# Substitutions in a minibinder against a clostridial DUF6017 protein

The surface covered in this work belongs to a DUF6017 domain-containing protein from Clostridia. It is largely helical, with some loops, and mixes charged side chains with aromatic and small nonpolar ones. The binder was a two-helix, 64-residue miniprotein.

Target sequence: MKTDTMDRMDEVHSFIKDNIDYDVLLQCHPTEKMDINELVELMVETIAVKQPVIRINKYDFPYDVVRSRLEKIDFHTMEYVLECLRNNTTKVRNIRSYMLTTLYNAPVTCSNYYKAEVNHDFYGK

Starting binder: NKEKLKILIKLYPIVSEAFREFHKAYQNSSDSEIKEKLESIIFSLFKIYKVLYKLIKEAIKEQQ

The predicted pose of the binder on its target:
Amino acid sequence: MKTDTMDRMDEVHSFIKDNIDYDVLLQCHPTEKMDINELVELMVETIAVKQPVIRINKYDFPYDVVRSRLEKIDFHTMEYVLECLRNNTTKVRNIRSYMLTTLYNAPVTCSNYYKAEVNHDFYGK
Amino acid sequence: NKEKLKILIKLYPIVSEAFREFHKAYQNSSDSEIKEKLESIIFSLFKIYKVLYKLIKEAIKEQQ
Repeated sequence: MKTDTMDRMDEVHSFIKDNIDYDVLLQCHPTEKMDINELVELMVETIAVKQPVIRINKYDFPYDVVRSRLEKIDFHTMEYVLECLRNNTTKVRNIRSYMLTTLYNAPVTCSNYYKAEVNHDFYGK
Repeated sequence: NKEKLKILIKLYPIVSEAFREFHKAYQNSSDSEIKEKLESIIFSLFKIYKVLYKLIKEAIKEQQ
């Protein structure tokens, strides 16, 4: 892998940071910078390395499915993920696997957590 | 504009913590009537939260 791989990593890095509004996230959560950075790096690695099958918990998922979910992660989804990490009182054997599982599930579980205000306010209920 | 950002950053955790606590109450309740009322409160807090988020985002851009 050559400079093209590093360019891809940089492009994905910028894409993820834009999606989650990274600068705002750091300002709002100054004590969680390490967790935020680890989550960003995990998302970037997962998307940029492009393994055809990615293991999440005990199941394997196609790359395109995992990428699609990670690309939906925005600022509010990240706040939900940080809340999940704060509230985890159980001992985690593999923190990296726990973080990836949490990120993968977050777009679905977060919609229940935050509720889409546009749909509730607009006649599209 | 550093002053505006400092004010907003101080207010953000107050709103964010309130949102989290009401959501915890929602998840822990088994009473459908209480859940409905909590849902309404959470929705209102989410609106305030989005406004605050937008203002912080704007304030950060103004510093750059």

Nothing was measured in a lab: every structure and outcome was computed. Each design was built on the best so far, the incumbent, and compared with it. Residues belong to the binder unless identified as the target's.

## H23V+K57Y

The starting binder could not be placed reliably on the target, so H23 (first helix) and K57 (second helix) had no known partners. Predicted binding for H23V+K57Y was worse than the start's. The variant also lacked a dependable pose, leaving no contacts to explain why.

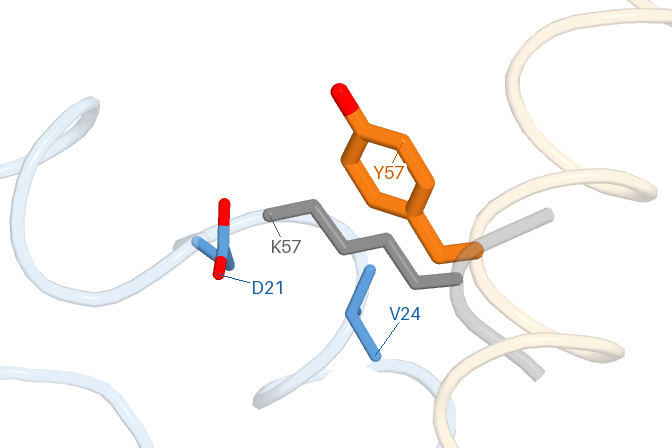
K57Y near target D21 and V24, with the old side chain gray, the new one orange and target residues blue. In every panel, a dashed line is a polar contact in that particular model; only those that persist from model to model count as bonds in the text.

## S16Y+Q27E+Y49M

S16 and Q27 in the first helix and Y49 in the second likewise had no assignable contacts. This variant was predicted to bind better and became the incumbent. A defined pose emerged, with Y16 lying against target H29 and E79 and hydrogen-bonding to the latter's backbone. M49 grazed target H76 and E79, while E27 found no lasting partner. Tyrosine's reach plausibly supplied an anchor, though it was not tested alone.

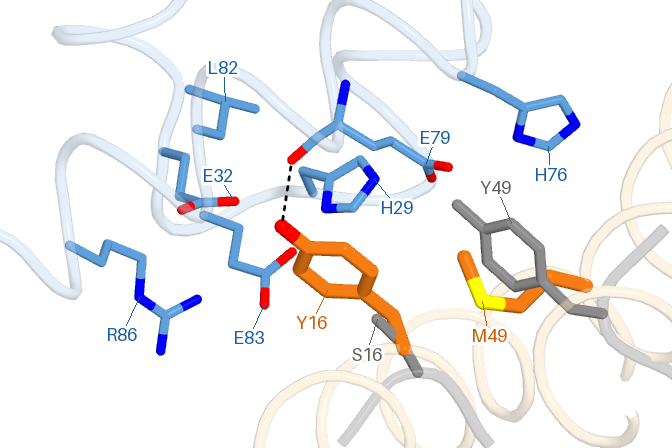
S16Y and Y49M near target H29, H76 and E79.

## R20Y+K24L+K57L

R20 touched target E83 and the like-charged R86 and hydrogen-bonded to target N87, which K24 also touched. K57 formed a salt bridge with target D21. Predicted binding was severely impaired, and the pose became uncertain. Removing three positive charges beside acidic patches may have been responsible.

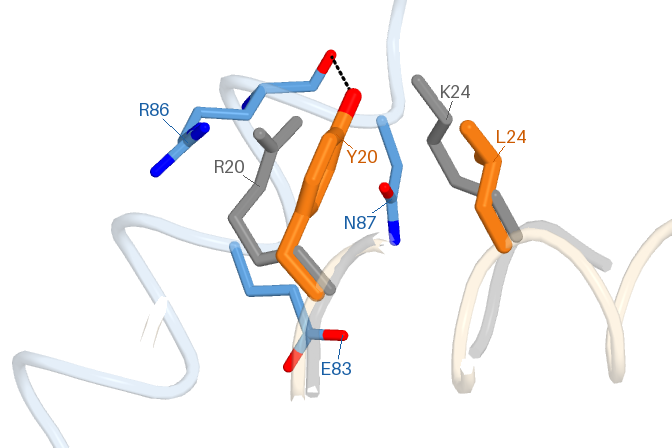
R20Y and K24L near target E83, R86 and N87.

## E17R+K50R+Y53F

E17 and K50 formed salt bridges with target R86 and E117, respectively. Y53 hydrogen-bonded to target D21 amid V24, F75 and H76. The computed effect was a large reduction in binding, with no reliable pose. Arginine at 17 could have repelled target R86, and F53 lacked the bonding hydroxyl.

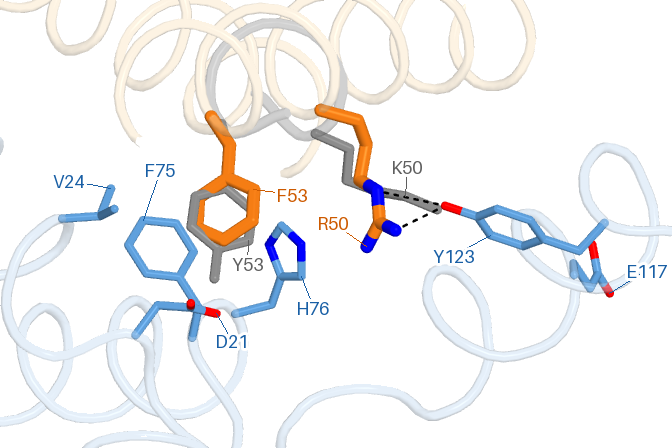
Y53F and K50R near target D21, F75, H76 and E117.

## Y12L+Y16F+F43Y

Y12 rested on target C28 and F75, both Y12 and Y16 hydrogen-bonded to target E79, and F43 met target A116 and H120. Predicted binding fell below the incumbent's. L12 lost target F75, F16 moved toward target H76 and Y80, and both hydrogen bonds vanished. New bonds from Y43 to target D121 and the E117 backbone apparently did not compensate.

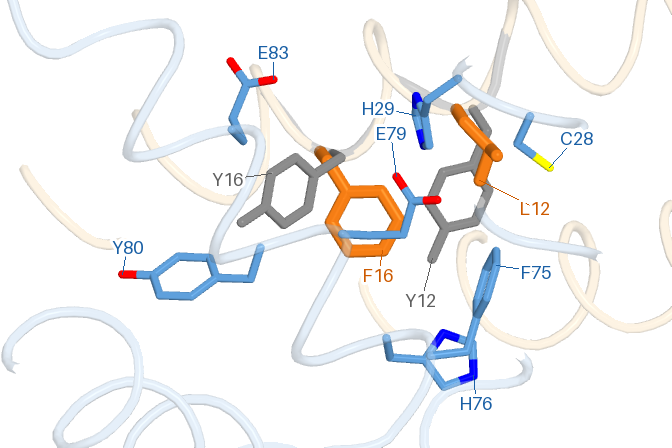
Y12L and Y16F near target C28, E79 and Y80, with the old binder laid onto the new pose.

## Y16F+R20Q+H23F

Y16 bonded to the backbone of target E79, R20 to target N87, and H23 to target E83 and Y113. The variant was expected to bind worse. Its placement was unresolved, perhaps because three polar contacts were disturbed together.

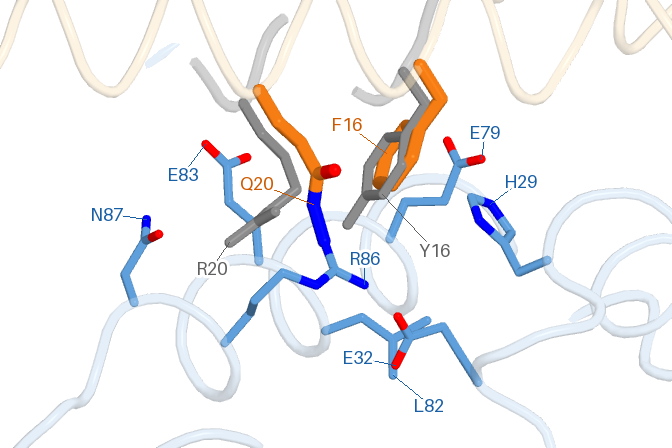
Y16F and R20Q near target H29, E79, E83 and N87.

## Y12R+I60T

Y12 spanned target C28, F75 and E79, while I60 brushed target V24 and Q27. Modelled binding was impaired. Yet R12 kept those neighbors and formed a salt bridge with target E79, and T60 hydrogen-bonded to target Q27. Elsewhere, F46 and K50 lost target H76. The new polar links may have been poor substitutes for nonpolar packing.

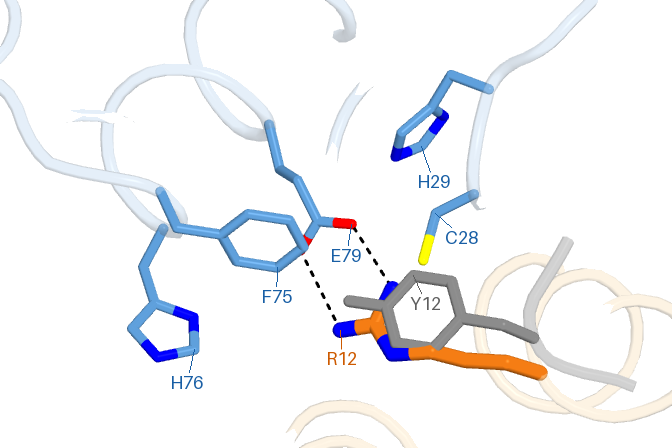
Y12R near target C28, F75 and E79.

## H23F+F43L+I60F

H23 hydrogen-bonded to target E83 and Y113, F43 leaned on target A116 and H120, and I60 skimmed target V24 and Q27. The predicted effect was a reduction in binding. F23 still touched target Y113 but could not hydrogen-bond, a possible cost. L43 shifted to target E117, and F60 covered target D23, V24 and Q27.

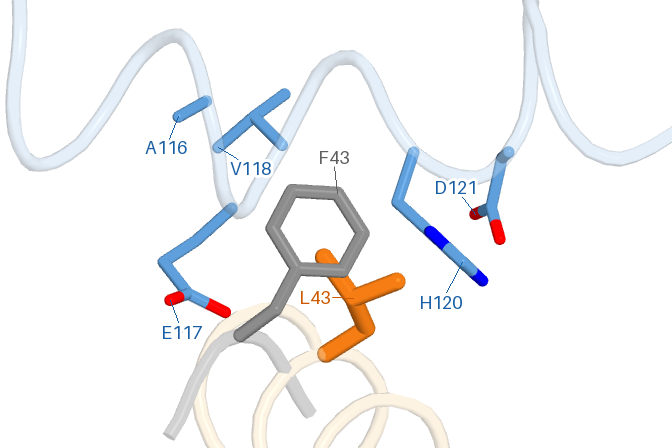
F43L near target A116, E117 and H120.

## I9V+M49F

I9 sat against target Q27, and M49 lightly touched target H76 and E79. Computed binding was far worse than the incumbent's. No dependable pose remained. A rigid ring at 49 may have crowded the interface.

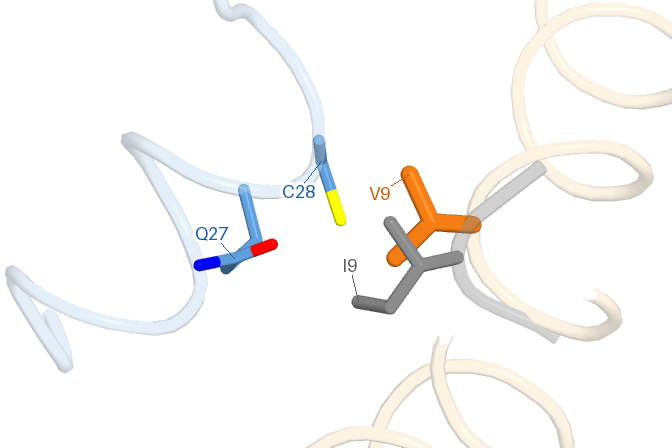
I9V near target Q27 and C28.

## R20W+K50V

R20 bonded to target N87 but lay close to target R86, while K50 touched target H76 and paired with E117. The variant was predicted to bind better and was carried forward. W20 settled against target Y80 and E83, and V50 just reached target H76 and V118. Trading charge repulsion for broad aromatic contact may have outweighed the lost polar bonds.

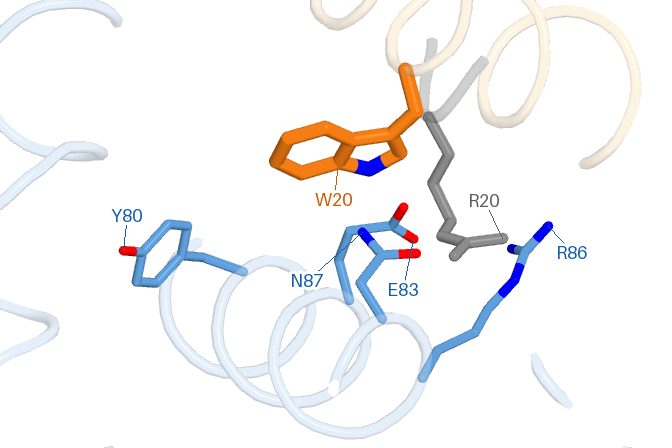
R20W near target Y80, E83, R86 and N87.

## Y16L+F43M+I56F

Y16 held target H29 and E79, F43 now lay along target Y113, Y114 and E117, and I56 touched target C28. Predicted binding was greatly impaired. M43 kept its neighbors and F56 added target V24 and Q27, but L16 lost target H29 and the backbone bond. The salt bridge from E17 also broke, suggesting a loosened first helix.

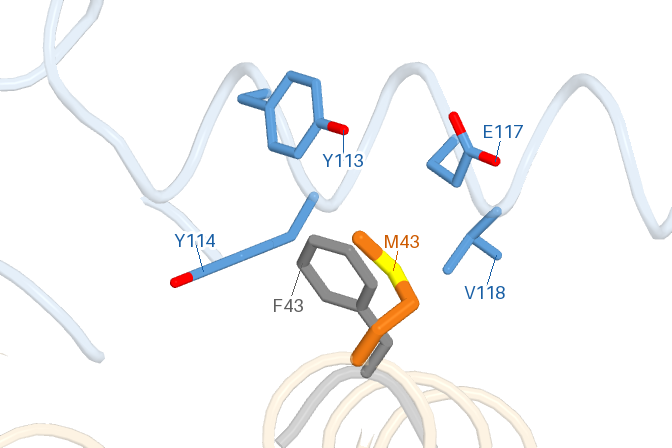
F43M near target Y113, Y114 and E117.

## E17A+E39Q+Y53A

E17 paired with target R86, E39 grazed target Y113, and Y53 bonded to target D21 beside V24, F75 and H76. The computed effect was roughly neutral, and the incumbent stayed. A17 and Q39 had no persistent partners, and A53 retained only target F75. Closer contact of V50 with target H76 and of I56 with target V24 may have compensated.

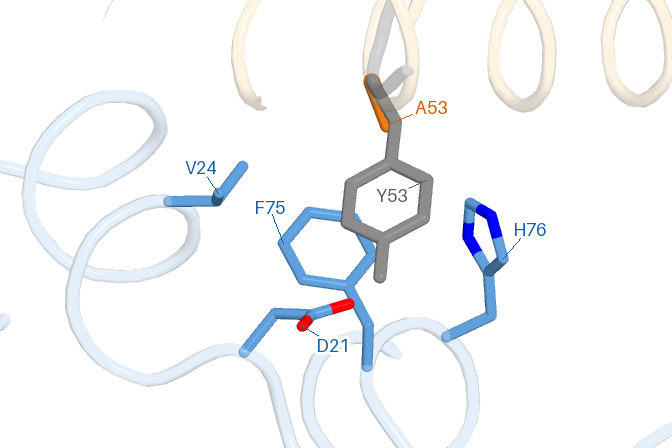
Y53A near target D21, V24, F75 and H76.

## Y12F+E17R+F46A

Y12 hydrogen-bonded to target E79, E17 paired with target R86, and F46 nestled among target H76, Y114, K115 and V118. Predicted binding dropped far below the incumbent's, and the pose was lost. Since a design with alanine at 17 had been tolerated, charge repulsion, the missing hydroxyl or the missing ring seemed likelier causes than the broken salt bridge.

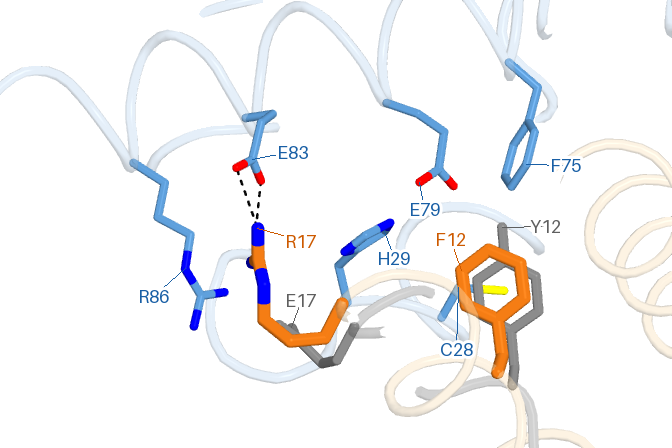
Y12F and E17R near target F75, E79 and R86.

## H23F+V50A+I60S

H23 now touched target Y114, V50 skimmed target H76 and V118, and I60 covered target V24 and Q27. The variant was expected to bind much worse. F23 only grazed target Y113, A50 lost contact, and S60 hydrogen-bonded to target Q27 but left V24. Thinner packing along the second helix probably contributed.

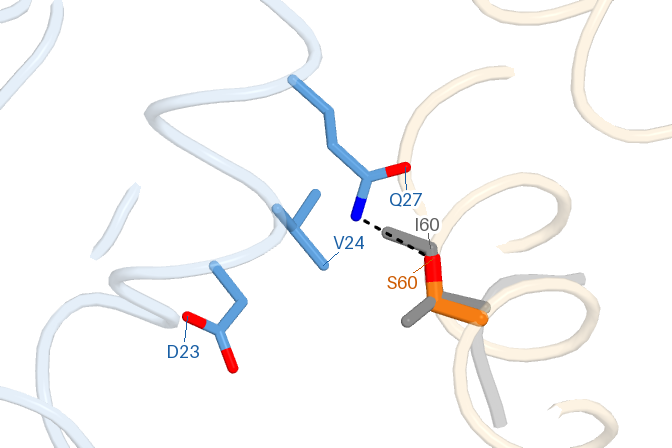
I60S near target D23, V24 and Q27.

## W20Y+F43L+F46S

W20 lay on target Y80 and E83, while F43 and F46 flanked target Y114. Modelled binding was impaired. Y20 left target Y80 and hydrogen-bonded to target N87, L43 lost target Y114, and S46 scarcely reached it. K57 and I60 also lost packing, suggesting that the large rings had helped seat the binder.

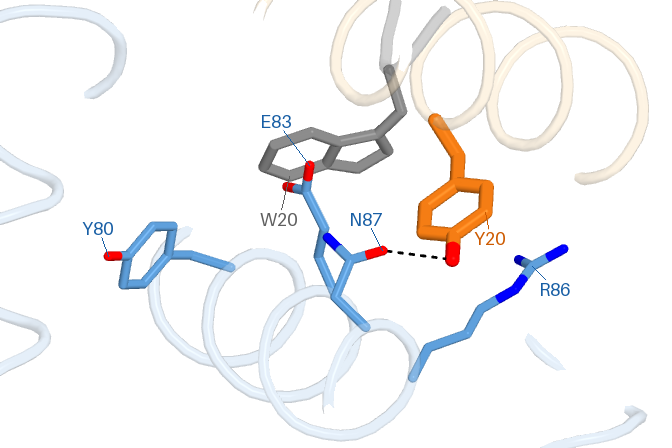
W20Y near target Y80, E83, R86 and N87.

## Y16S+I42A+Y53H

Y16 gripped target H29 and E79, I42 touched target Y114, and Y53 bonded to target D21. The predicted effect was a reduction in binding. A42 kept its partner and H53 its hydrogen bond, whereas S16 only brushed target E79, and E17 lost its salt bridge. Position 16 was the likeliest cause.

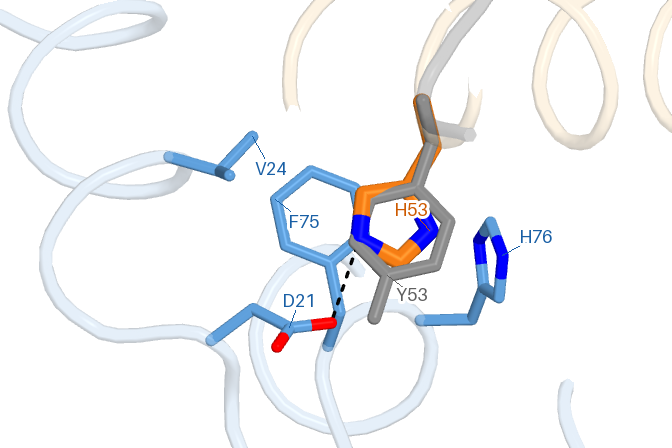
Y53H near target D21, V24, F75 and H76.

## P13Q+F43N+I60L

P13 had no lasting contact, F43 lay along target Y113, Y114 and E117, and I60 covered target V24 and Q27. Predicted binding surpassed the incumbent's, and this design replaced it. Q13 hydrogen-bonded to the backbone of target C28, N43 grazed target K115, L60 kept target V24, and W20 gained target Y113. Removing proline may also have steadied the first helix, though no substitution was isolated.

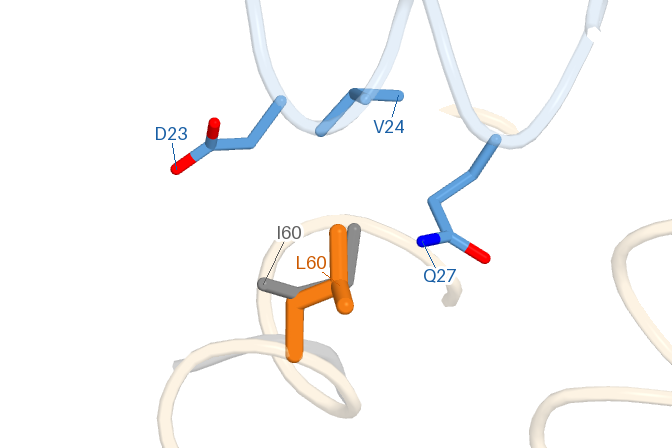
I60L near target D23, V24 and Q27.

## I9V+K24Y+K37E

I9 touched target Q27, K24 brushed target N87, and K37 had no regular partner. The variant was predicted to bind about equally and was not kept. V9 preserved its contact, E37 stayed free, and Y24 hydrogen-bonded to target E83 and N87 without evident benefit. Tolerance of valine here cast suspicion on M49F in the earlier pairing.

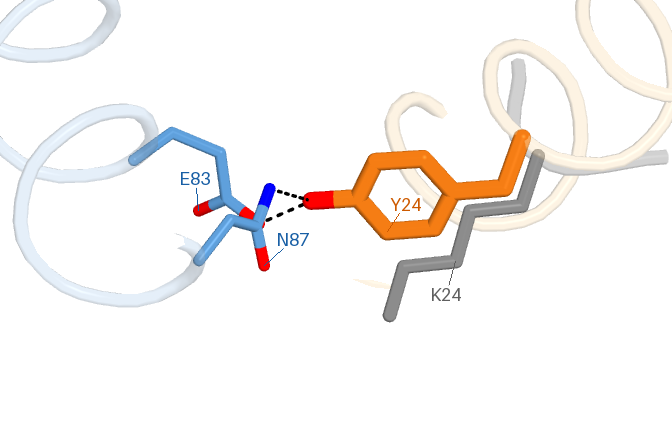
K24Y near target E83 and N87.

## Q13L+I56W+Q64Y

Q13 bonded to the backbone of target C28, I56 lightly touched target V24 and C28, and the terminal Q64 was unengaged. Computed binding was severely impaired, with no trustworthy pose. Leucine could not make glutamine's side-chain hydrogen bond, and tryptophan may have been too bulky at 56.

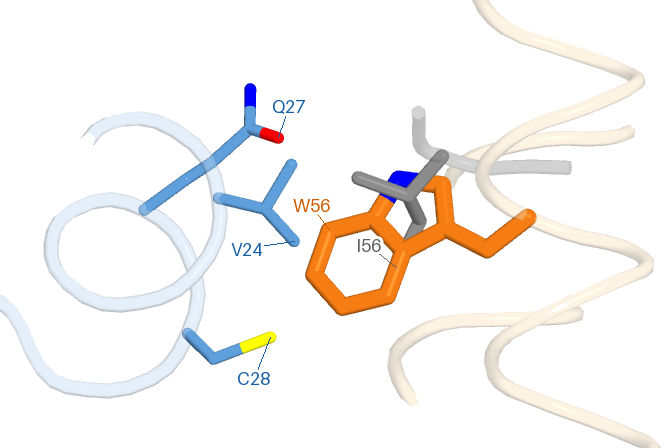
I56W near target V24, Q27 and C28.

## The resulting binder

The best design carried S16Y+Q27E+Y49M, R20W+K50V and P13Q+F43N+I60L. It had a confidently modelled interface and was predicted to bind far better than the start.

Final binder: NKEKLKILIKLYQIVYEAFWEFHKAYENSSDSEIKEKLESIINSLFKIMVVLYKLIKEALKEQQ

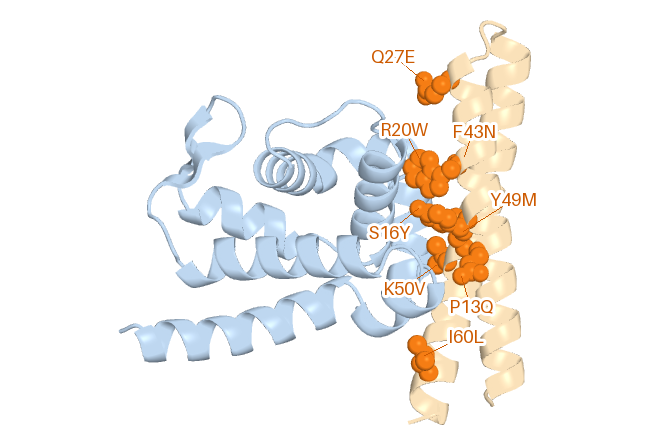
The final complex, target pale blue and binder pale orange, with side chains that differ from the start as orange spheres.

## What the predictions favored

Because substitutions came in groups, these preferences were inferred. The predictions favored tyrosines at 12 and 16, combining ring packing near target C28, F75 and H29 with hydrogen bonds to target E79. Every design replacing either fared worse. They also favored a polar, helix-compatible glutamine at 13, tryptophan at 20 against target Y80, E83 and Y113, and histidine at 23 beside target Y113.

On the second helix, they favored phenylalanine at 46 against target H76 and Y114, lysine at 57 paired with target D21, and leucine at 60 on target V24. Position 43 did not need a ring, and Y53 and E17 proved replaceable despite their contacts.

The predictions argued against arginine at 17 facing target R86, phenylalanine at 23, small side chains at 46, aromatics at 49 or 56, and small polar residues at 60. Extra hydrogen bonds at 24, 43 or 60 were not enough to improve a design.